The target is small ribosomal subunit protein bS6c from Florideophyceae.

Target sequence: MNLNQYEIIYILKPDVTEAVNLELVNSYKSLLKKNGGQNIVVQHRGRRHLSYNISQYYDGIYVQVNYESNGSLVGIIEKSMRFNENILRYLTVKKS

Starting binder sequence: MYRVIDVEYDEEKNEYYLTFENDKGKEARIKAKVVEEDGEFYVKFFIVTDEGDIELYDVPLESEEDAIIEIVDYVGPLAEDLANYYDNQ

Computed backbone of the complex, before any changes:
């Protein structure tokens, strides 16, 4: 089965601590590895002002994760993010 | 209500293709084109239809790599634009 390249951007509530942020990154890396994700790269994009408010938040903490996998992993990680109370929004882009 | 269900990137054209779906299963599409003019970057949003692309608006970028940040931020407004366009036909 051919691997595709994916990029996910997720936005955390601005009051999330650095410790909680790192815990989430590690949790998502483990989830990806467990389910066959490869070449996982995390980039912290920092705290930024939201161009469009989400649930009364004006800022967010942006994290970017690039990974390679089959298409079924996208649903798994997105479901995990959907139910995380610290995540305001996420978006997955298929790059190849 | 439209929700984004798929996003693909075309590196050759520097364009993102966003597919939205409403509660009734109707699909609609947005194109986000990253452009540079006079040393400045912005992303242009379009509604993609069978009869051609309908220009919505431009969003300025501090750098080319910030395109995805603005696209993520604008998913909500774009969903509203799609609803307004198709619900008023």
């Amino acid at each position: 089965m051919n691997l595709n390249q994916y990029e996910i951007i997720y936005i955390l509530k601005p009051d999330v601590t650095e410790a909680v942020n790192l815990e989430l990154v590690n949790s998502y890396k483990s989830l990806l590895k467990k389910n066959g994700g490869q070449n996982i790269v995390v980039q912290h994009r920092g705290r930024r002002h939201l161009s469009y408010n989400i649930s009364q938040y004006y800022d967010g903490i942006y994290v970017q994760v690039n990974y390679e996998s089959n298409g079924s992993l996208v649903g798994i990680i997105e479901k995990s993010m959907r139910f995380n109370e610290n995540i305001l929004r996420y978006l997955t882009v298929k790059k190849s | 209500m439209y929700r984004v269900i798929d996003v693909e990137y075309d590196e050759e054209k520097n364009e993102y293709y966003l597919t939205f779906e409403n509660d009734k299963g109707k699909e609609a599409r947005i194109k986000a084109k990253v452009v540079e003019e006079d040393g400045e970057f912005y992303v242009k949003f379009f509604i993609v239809t069978d009869e051609g692309d309908i220009e919505l608006y431009d969003v300025p970028l501090e750098s080319e790599e910030d395109a995805i940040i603005e696209i993520v931020d604008y998913v909500g407004p774009l969903a509203e634009d799609l609803a307004n366009y198709y619900d008023n036909q």

All structures here are computed, and whether a substitution strengthens, weakens or maintains binding is likewise a prediction and not a measurement.

The first variant combines R3H, V7L and E65P, and predicted affinity falls sharply. Binder position 3, in the first strand, makes no stable contact with the target as either residue. Position 7, in the same strand, still lies against target L91 and V93 and keeps its backbone hydrogen bond to target K94. Position 65, in the binder's first helix, only grazes target R45 before and after. The losses appear further along that helix, where V72 gives up its contact with target I11 and its backbone hydrogen bond to R89, and E70 loses its hydrogen bond to target S51. The helix may have shifted, but no single substitution can be blamed from this variant. The starting sequence remains the working design.

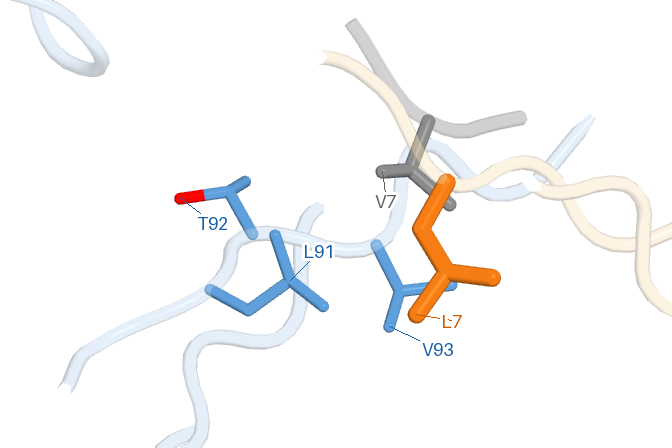
V7L is shown with target L91, T92 and V93, with the old side chain in gray, the new one in orange and target residues in blue. Here and below, any dashes link polar atoms that lie close in one sampled model; only those that persist from model to model count as bonds in the text.

D73E is predicted to impair binding. The binder's D73 sits in the first helix and hydrogen bonds to the side chain and backbone of S51, in a target loop, and to Y62, in a target strand. Its own backbone bonds to target R89. Glutamate keeps all of this and adds contact with target L50, so the contacts alone do not explain the decline. One possibility is that the longer, more flexible side chain pays more to hold the same geometry.

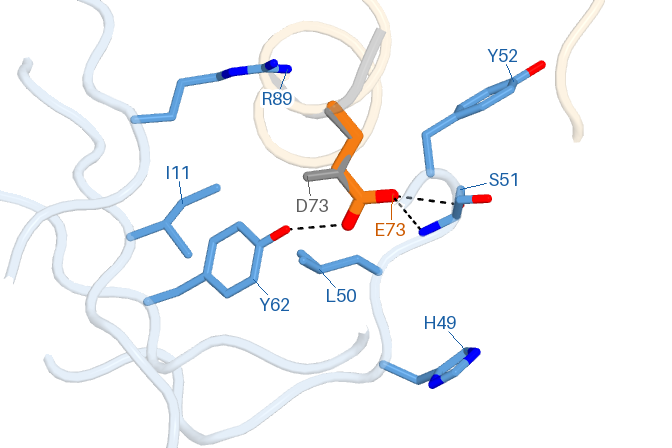
D73E is shown with target L50, S51, Y62 and R89 among the surrounding residues.

With Y9E, I69V and D73W together, predicted affinity drops a long way. In the first strand, E9 keeps the backbone bond to target K94, forms a salt bridge with K95 and gains a backbone bond to S96. In the helix, the smaller V69 still touches target Y62 but no longer reaches R45. W73 rests against target I11, L50 and S55 and gives up the hydrogen bonds to S51 and Y62. Losing those bonds is a plausible cause, although the three substitutions are not separated here.

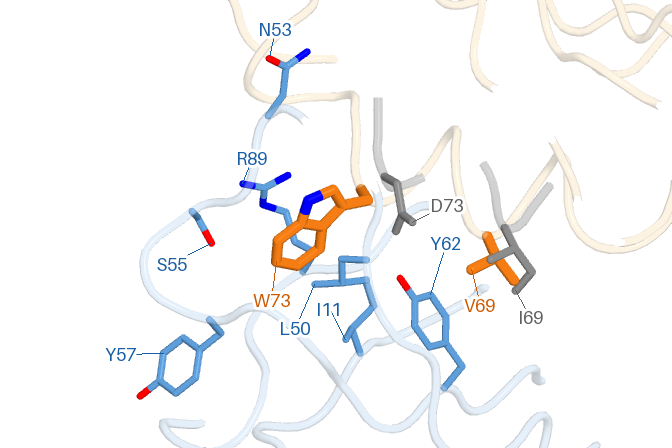
D73W and I69V are shown with target residues including I11, L50, S55 and Y62.

Predicted affinity rises with E70K. The glutamate at this helix position hydrogen bonds to target S51, whereas the lysine only brushes it, so the gain is not explained by a new contact. The binder is rich in acidic residues, and reversing one charge may ease repulsion within the binder itself. E70K is carried forward into the working design.

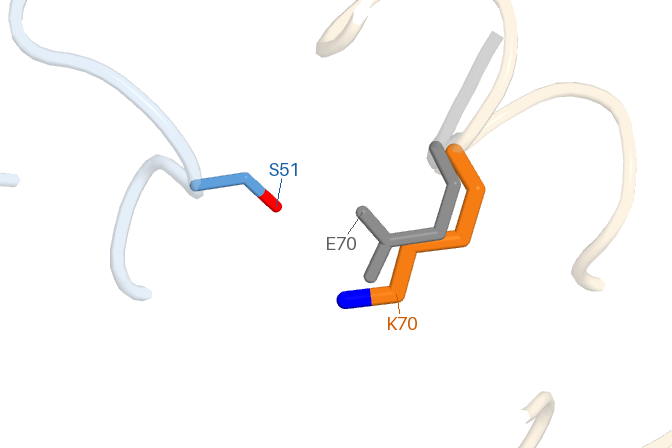
E70K is shown beside target S51.

P77A, further along the helix, is predicted to be damaging. Alanine touches target Y52 just as proline does, but the neighbors rearrange. Binder E80 gains a hydrogen bond to Y52, while Y74 loses its contact with that ring and D73 loses its hydrogen bond to target Y62. Proline restricts the backbone, so replacing it in this setting may alter how the nearby residues meet the target. The working design keeps P77.

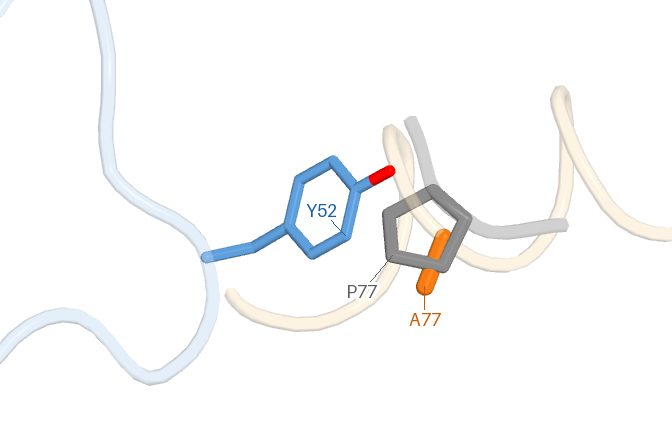
P77A is shown beside target Y52.

E8R leaves predicted affinity about where it was. Binder E8, in the first strand, makes only glancing contact with target V93 and K94. Arginine lies more fully against K94, but brings a positive charge close to another positive charge. The added contact and the repulsion may cancel, or this side chain may simply matter little. The substitution is not kept.

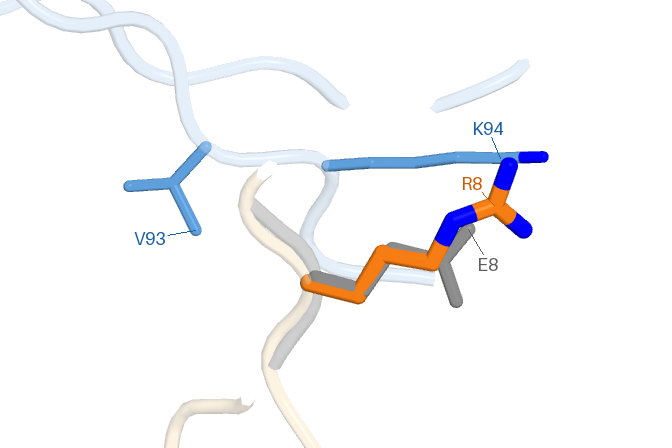
E8R is shown with target V93 and K94.

V7L on its own is predicted to impair binding severely. Leucine keeps the valine's contacts with target L91 and V93 and the backbone bond to K94. As in the first variant, however, binder V72 loses target I11 and its backbone bond to R89, and here it also stops resting against R89. The likely reading is that the larger side chain does not fit the available space and displaces the helix. This substitution could account for much of the first variant's loss, and it shows how a conservative change can disturb contacts made by a distant part of the sequence.

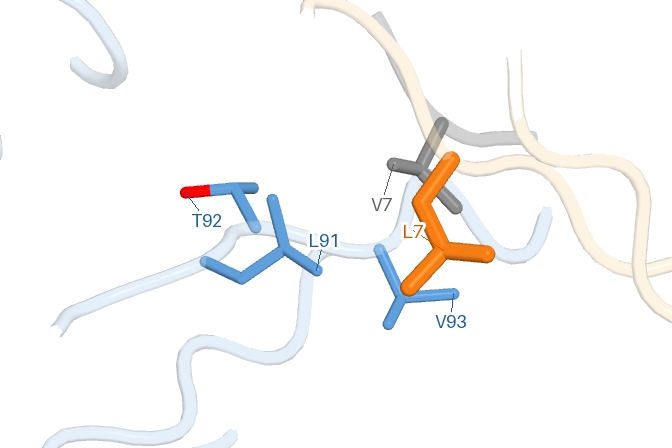
V7L is shown against target L91, T92 and V93.

Y9F is predicted to be tolerated. Phenylalanine preserves both the backbone hydrogen bond to target K94 and the contact with K95. The tyrosine hydroxyl therefore seems dispensable, but removing it brings no advantage, and Y9 stays.

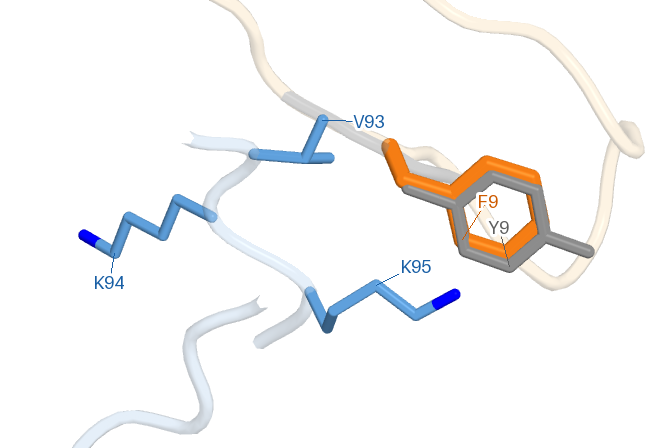
Y9F is shown with target V93, K94 and K95.

Predicted affinity is also essentially unchanged by E65L. The glutamate hardly meets target R45, and with leucine in its place the binder's backbone hydrogen bonds to that arginine. Since an acidic and a hydrophobic side chain fare alike, the charge at this helix position probably contributes little. The working design retains E65.

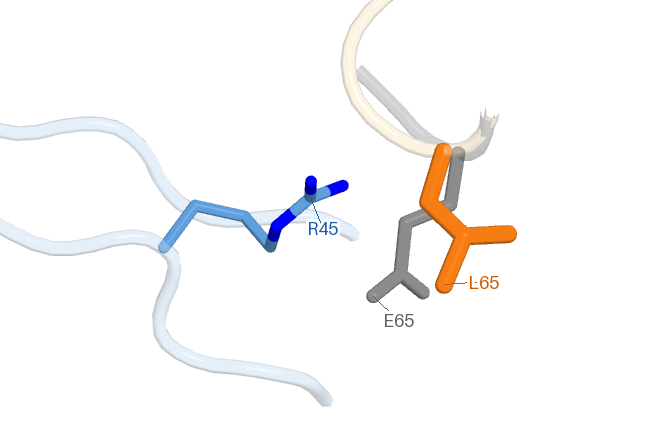
E65L is shown beside target R45.

Y74W lowers predicted affinity. In the working design, this helix tyrosine lies against both S51 and Y52 of the target loop. Tryptophan keeps S51 but loses Y52. Although it offers more aromatic surface, its shape apparently suits the loop less well.

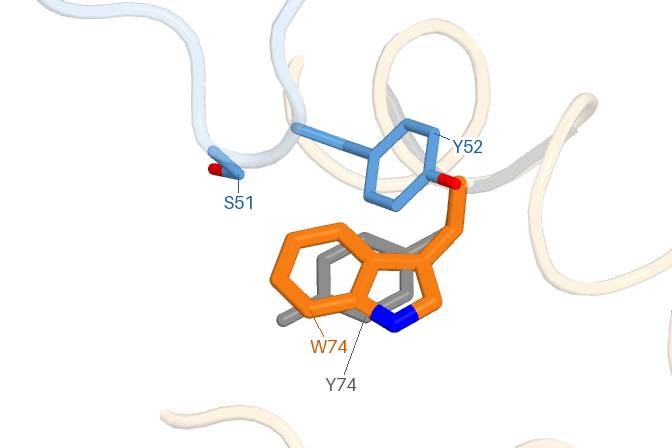
Y74W is shown with target S51 and Y52.

D73F is predicted to be highly damaging. Phenylalanine spreads over target L50, S51, Y52 and I54, and its backbone bonds to Y52 as well as R89. It cannot make the aspartate's side-chain hydrogen bonds to S51 and Y62, however, and neighboring Y74 loses contact with S51. Together with the variant containing D73W, this suggests that broad hydrophobic contact is a poor replacement for a compact polar group here.

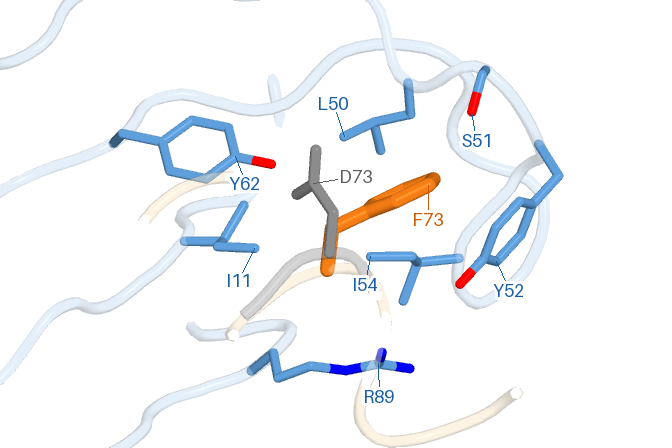
D73F is shown with target residues including L50, S51, Y52, I54 and Y62.

With Y74V, predicted affinity falls. The small, branched side chain loses target S51 and only skims Y52, and binder I69 also loses contact with target R48. Both a larger and a smaller residue have now weakened the contact with the loop, which suggests that tyrosine has the right dimensions to span S51 and Y52.

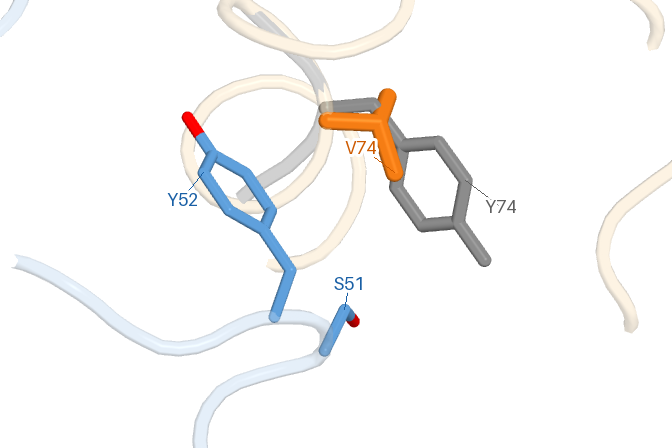
Y74V is shown with target S51 and Y52.

The combination of V4I, Y9T and Y16W is predicted to impair binding. I4, in the first strand, touches target L91 as the valine does. T9 keeps K94 and K95 as partners, and adds contact with V93 and backbone bonding to S96. In the binder's second strand, Y16 rests against target V93, whereas W16 scarcely reaches it. That lost packing may outweigh the additions at position 9, but the individual effects are unknown. None of the three is kept.

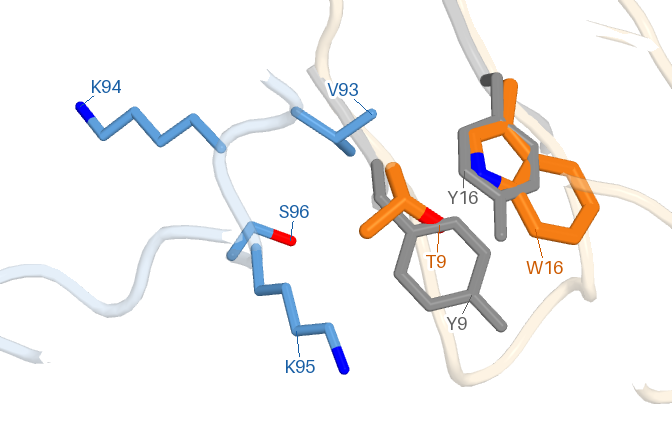
Y9T and Y16W are shown with target V93, K94, K95 and S96.

V72L makes no clear difference to predicted affinity. Binder V72 points from the helix onto the face of the target's sheet, among I9, I11, L91 and the side chain of R89. Leucine covers the same residues and also reaches Y90, but the backbone hydrogen bonds from positions 72 and 73 to R89 disappear. This largely hydrophobic patch seems to accept a bigger aliphatic residue, with the extra contact perhaps offset by the lost bonds. V72 stays for now.

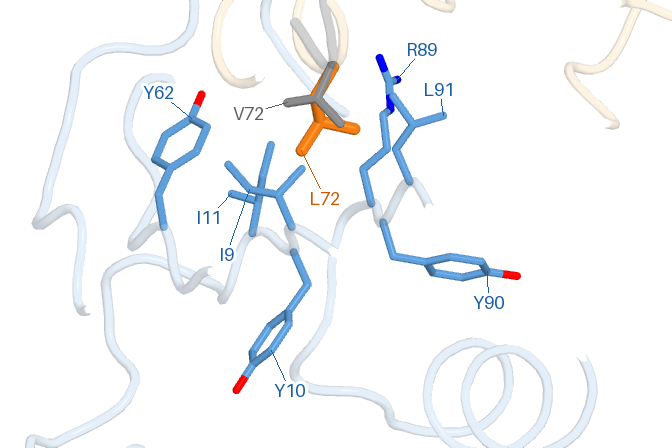
V72L is shown with target residues including I9, I11, R89, Y90 and L91.

D58N is predicted to improve binding. Position 58 lies in the binder's fifth strand, and neither residue makes a lasting contact with the target. Elsewhere, V72 gains contact with target Y62 and D73 loses its backbone bond to R89, which gives no clear explanation. Like E70K, the substitution removes a negative charge, so the effect may be indirect. D58N joins E70K in the working design.

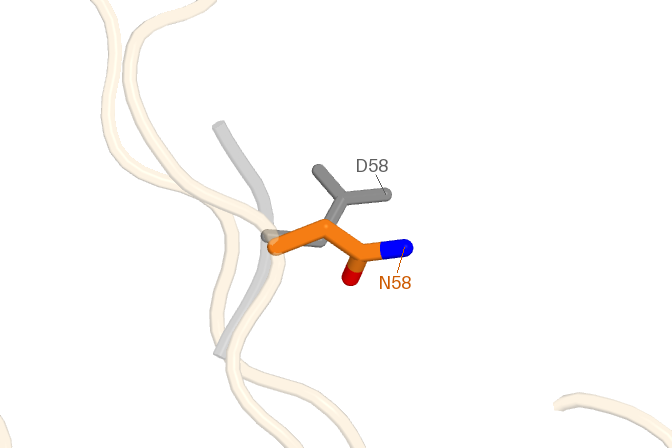
D58N is shown with no target residue near enough to be drawn.

V72I, G76V and P77A, made together in the helix, are predicted to be advantageous. I72 keeps target I9, I11, R89 and L91 along with the backbone bond to R89, and trades Y62 for Y90. Glycine 76 has only marginal contact with R89, while valine supplies a side chain to lie against it. A77 still touches target Y52. Binder D73 regains its backbone bond to R89, and V75 moves its contact from L91 to R89.

Fuller packing around target R89 is a reasonable explanation, since an arginine's long carbon chain can pair with hydrophobic residues. No substitution can take the credit alone. P77A was unfavorable by itself, so it either behaves differently in this setting or is outweighed by its companions. All three are carried forward.

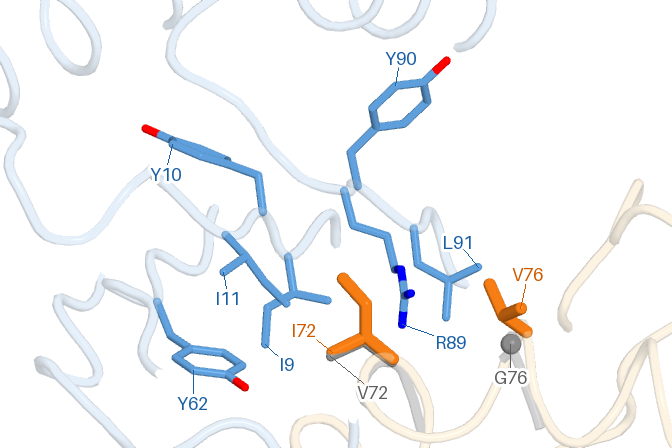
V72I and G76V are shown with target residues including I9, I11, R89, Y90 and L91.

Predicted affinity falls with D73Q. Glutamine still hydrogen bonds to target S51 and Y62 and gains contact with L50 and Y62, but its bond to the target's backbone moves from S51 to H49. Glutamate and glutamine are both longer than aspartate, and both do worse despite differing in charge. Short reach therefore appears to matter at this position, in addition to hydrogen bonding.

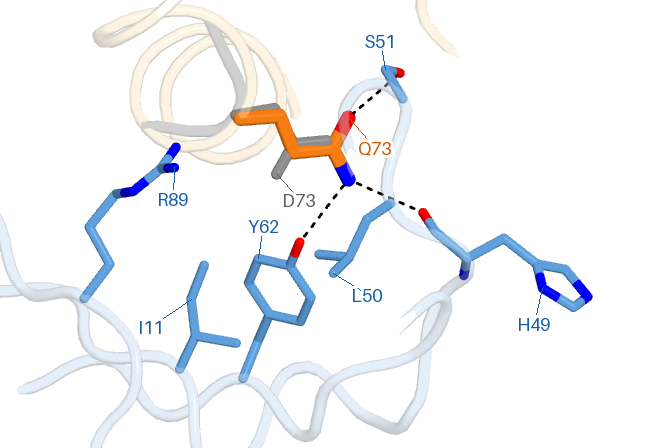
D73Q is shown with target residues including H49, L50, S51 and Y62.

A variant carrying V4T, Y57I and I72V shows a steep fall in predicted affinity. T4 still meets target L91, but places a polar hydroxyl near a hydrophobic side chain. I57, in the fifth strand, loses the tyrosine's faint contact with target Y52. V72 gives up Y90 and keeps the isoleucine's other partners. These modest changes do not readily explain so large a loss, and since valine served at position 72 in earlier working designs, it cannot be assumed to be the cause.

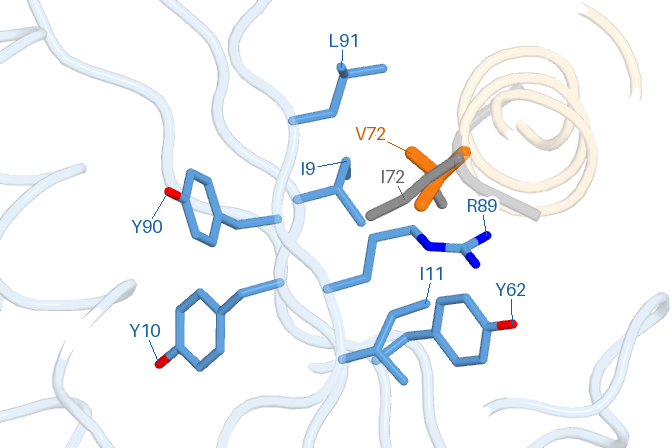
I72V is shown with target residues including I9, I11, R89, Y90 and L91.

I72Q is predicted to damage binding greatly. Glutamine gains a hydrogen bond to the backbone of target I9 and stays against I9, I11 and L91, but it loses R89 and Y90, including the backbone bond to R89. Binder I68 picks up target V93, while I69 loses I9 and V75 loses R89. Burying an amide in this hydrophobic patch probably costs more than the new bond returns. The working design keeps I72.

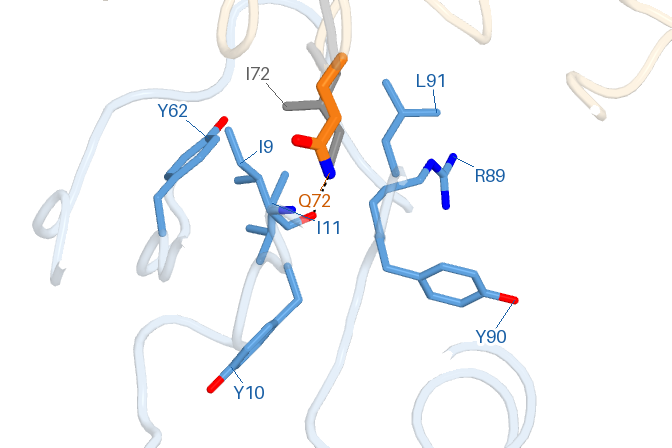
I72Q is shown with target residues including I9, I11, R89, Y90 and L91.

The best design overall carries D58N, E70K, V72I, G76V and P77A. Its predicted affinity is far higher than that of the starting binder, and its interface is modelled with confidence.

Final binder sequence: MYRVIDVEYDEEKNEYYLTFENDKGKEARIKAKVVEEDGEFYVKFFIVTDEGDIELYNVPLESEEDAIIKIIDYVVALAEDLANYYDNQ

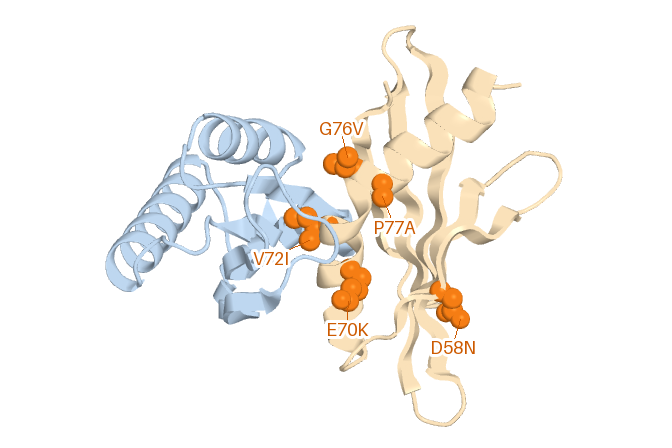
The whole final complex is shown with the target in pale blue, the binder in pale orange and the side chains that differ from the start as orange spheres.

For this target, the predictions favor a helix laid across the sheet, with an aliphatic residue at binder position 72 on the patch formed by target I9, I11 and L91. The best design uses isoleucine there, with I68 and I69 also covering target I9, and V75 and V76 against target R89. At the target's loop, the predictions favor aspartate at binder position 73, bonding to S51 and nearby Y62, and tyrosine at 74, spanning S51 and Y52. Binder D66 forms salt bridges with target R45 and R48 in both the starting and final models, although it was never varied.

They also favor a binder strand that bonds to the backbone of target K94 through positions 7 and 9, with valine at 7 and with V4 and Y16 covering target L91 and V93. Positions 8, 9 and 65 each accept an alternative, and replacing the acidic residues at 58 and 70 helps for reasons the contacts do not reveal. The changes to avoid are leucine at 7, a polar side chain such as glutamine at 72, a longer or aromatic one at 73, and a much larger or smaller one at 74.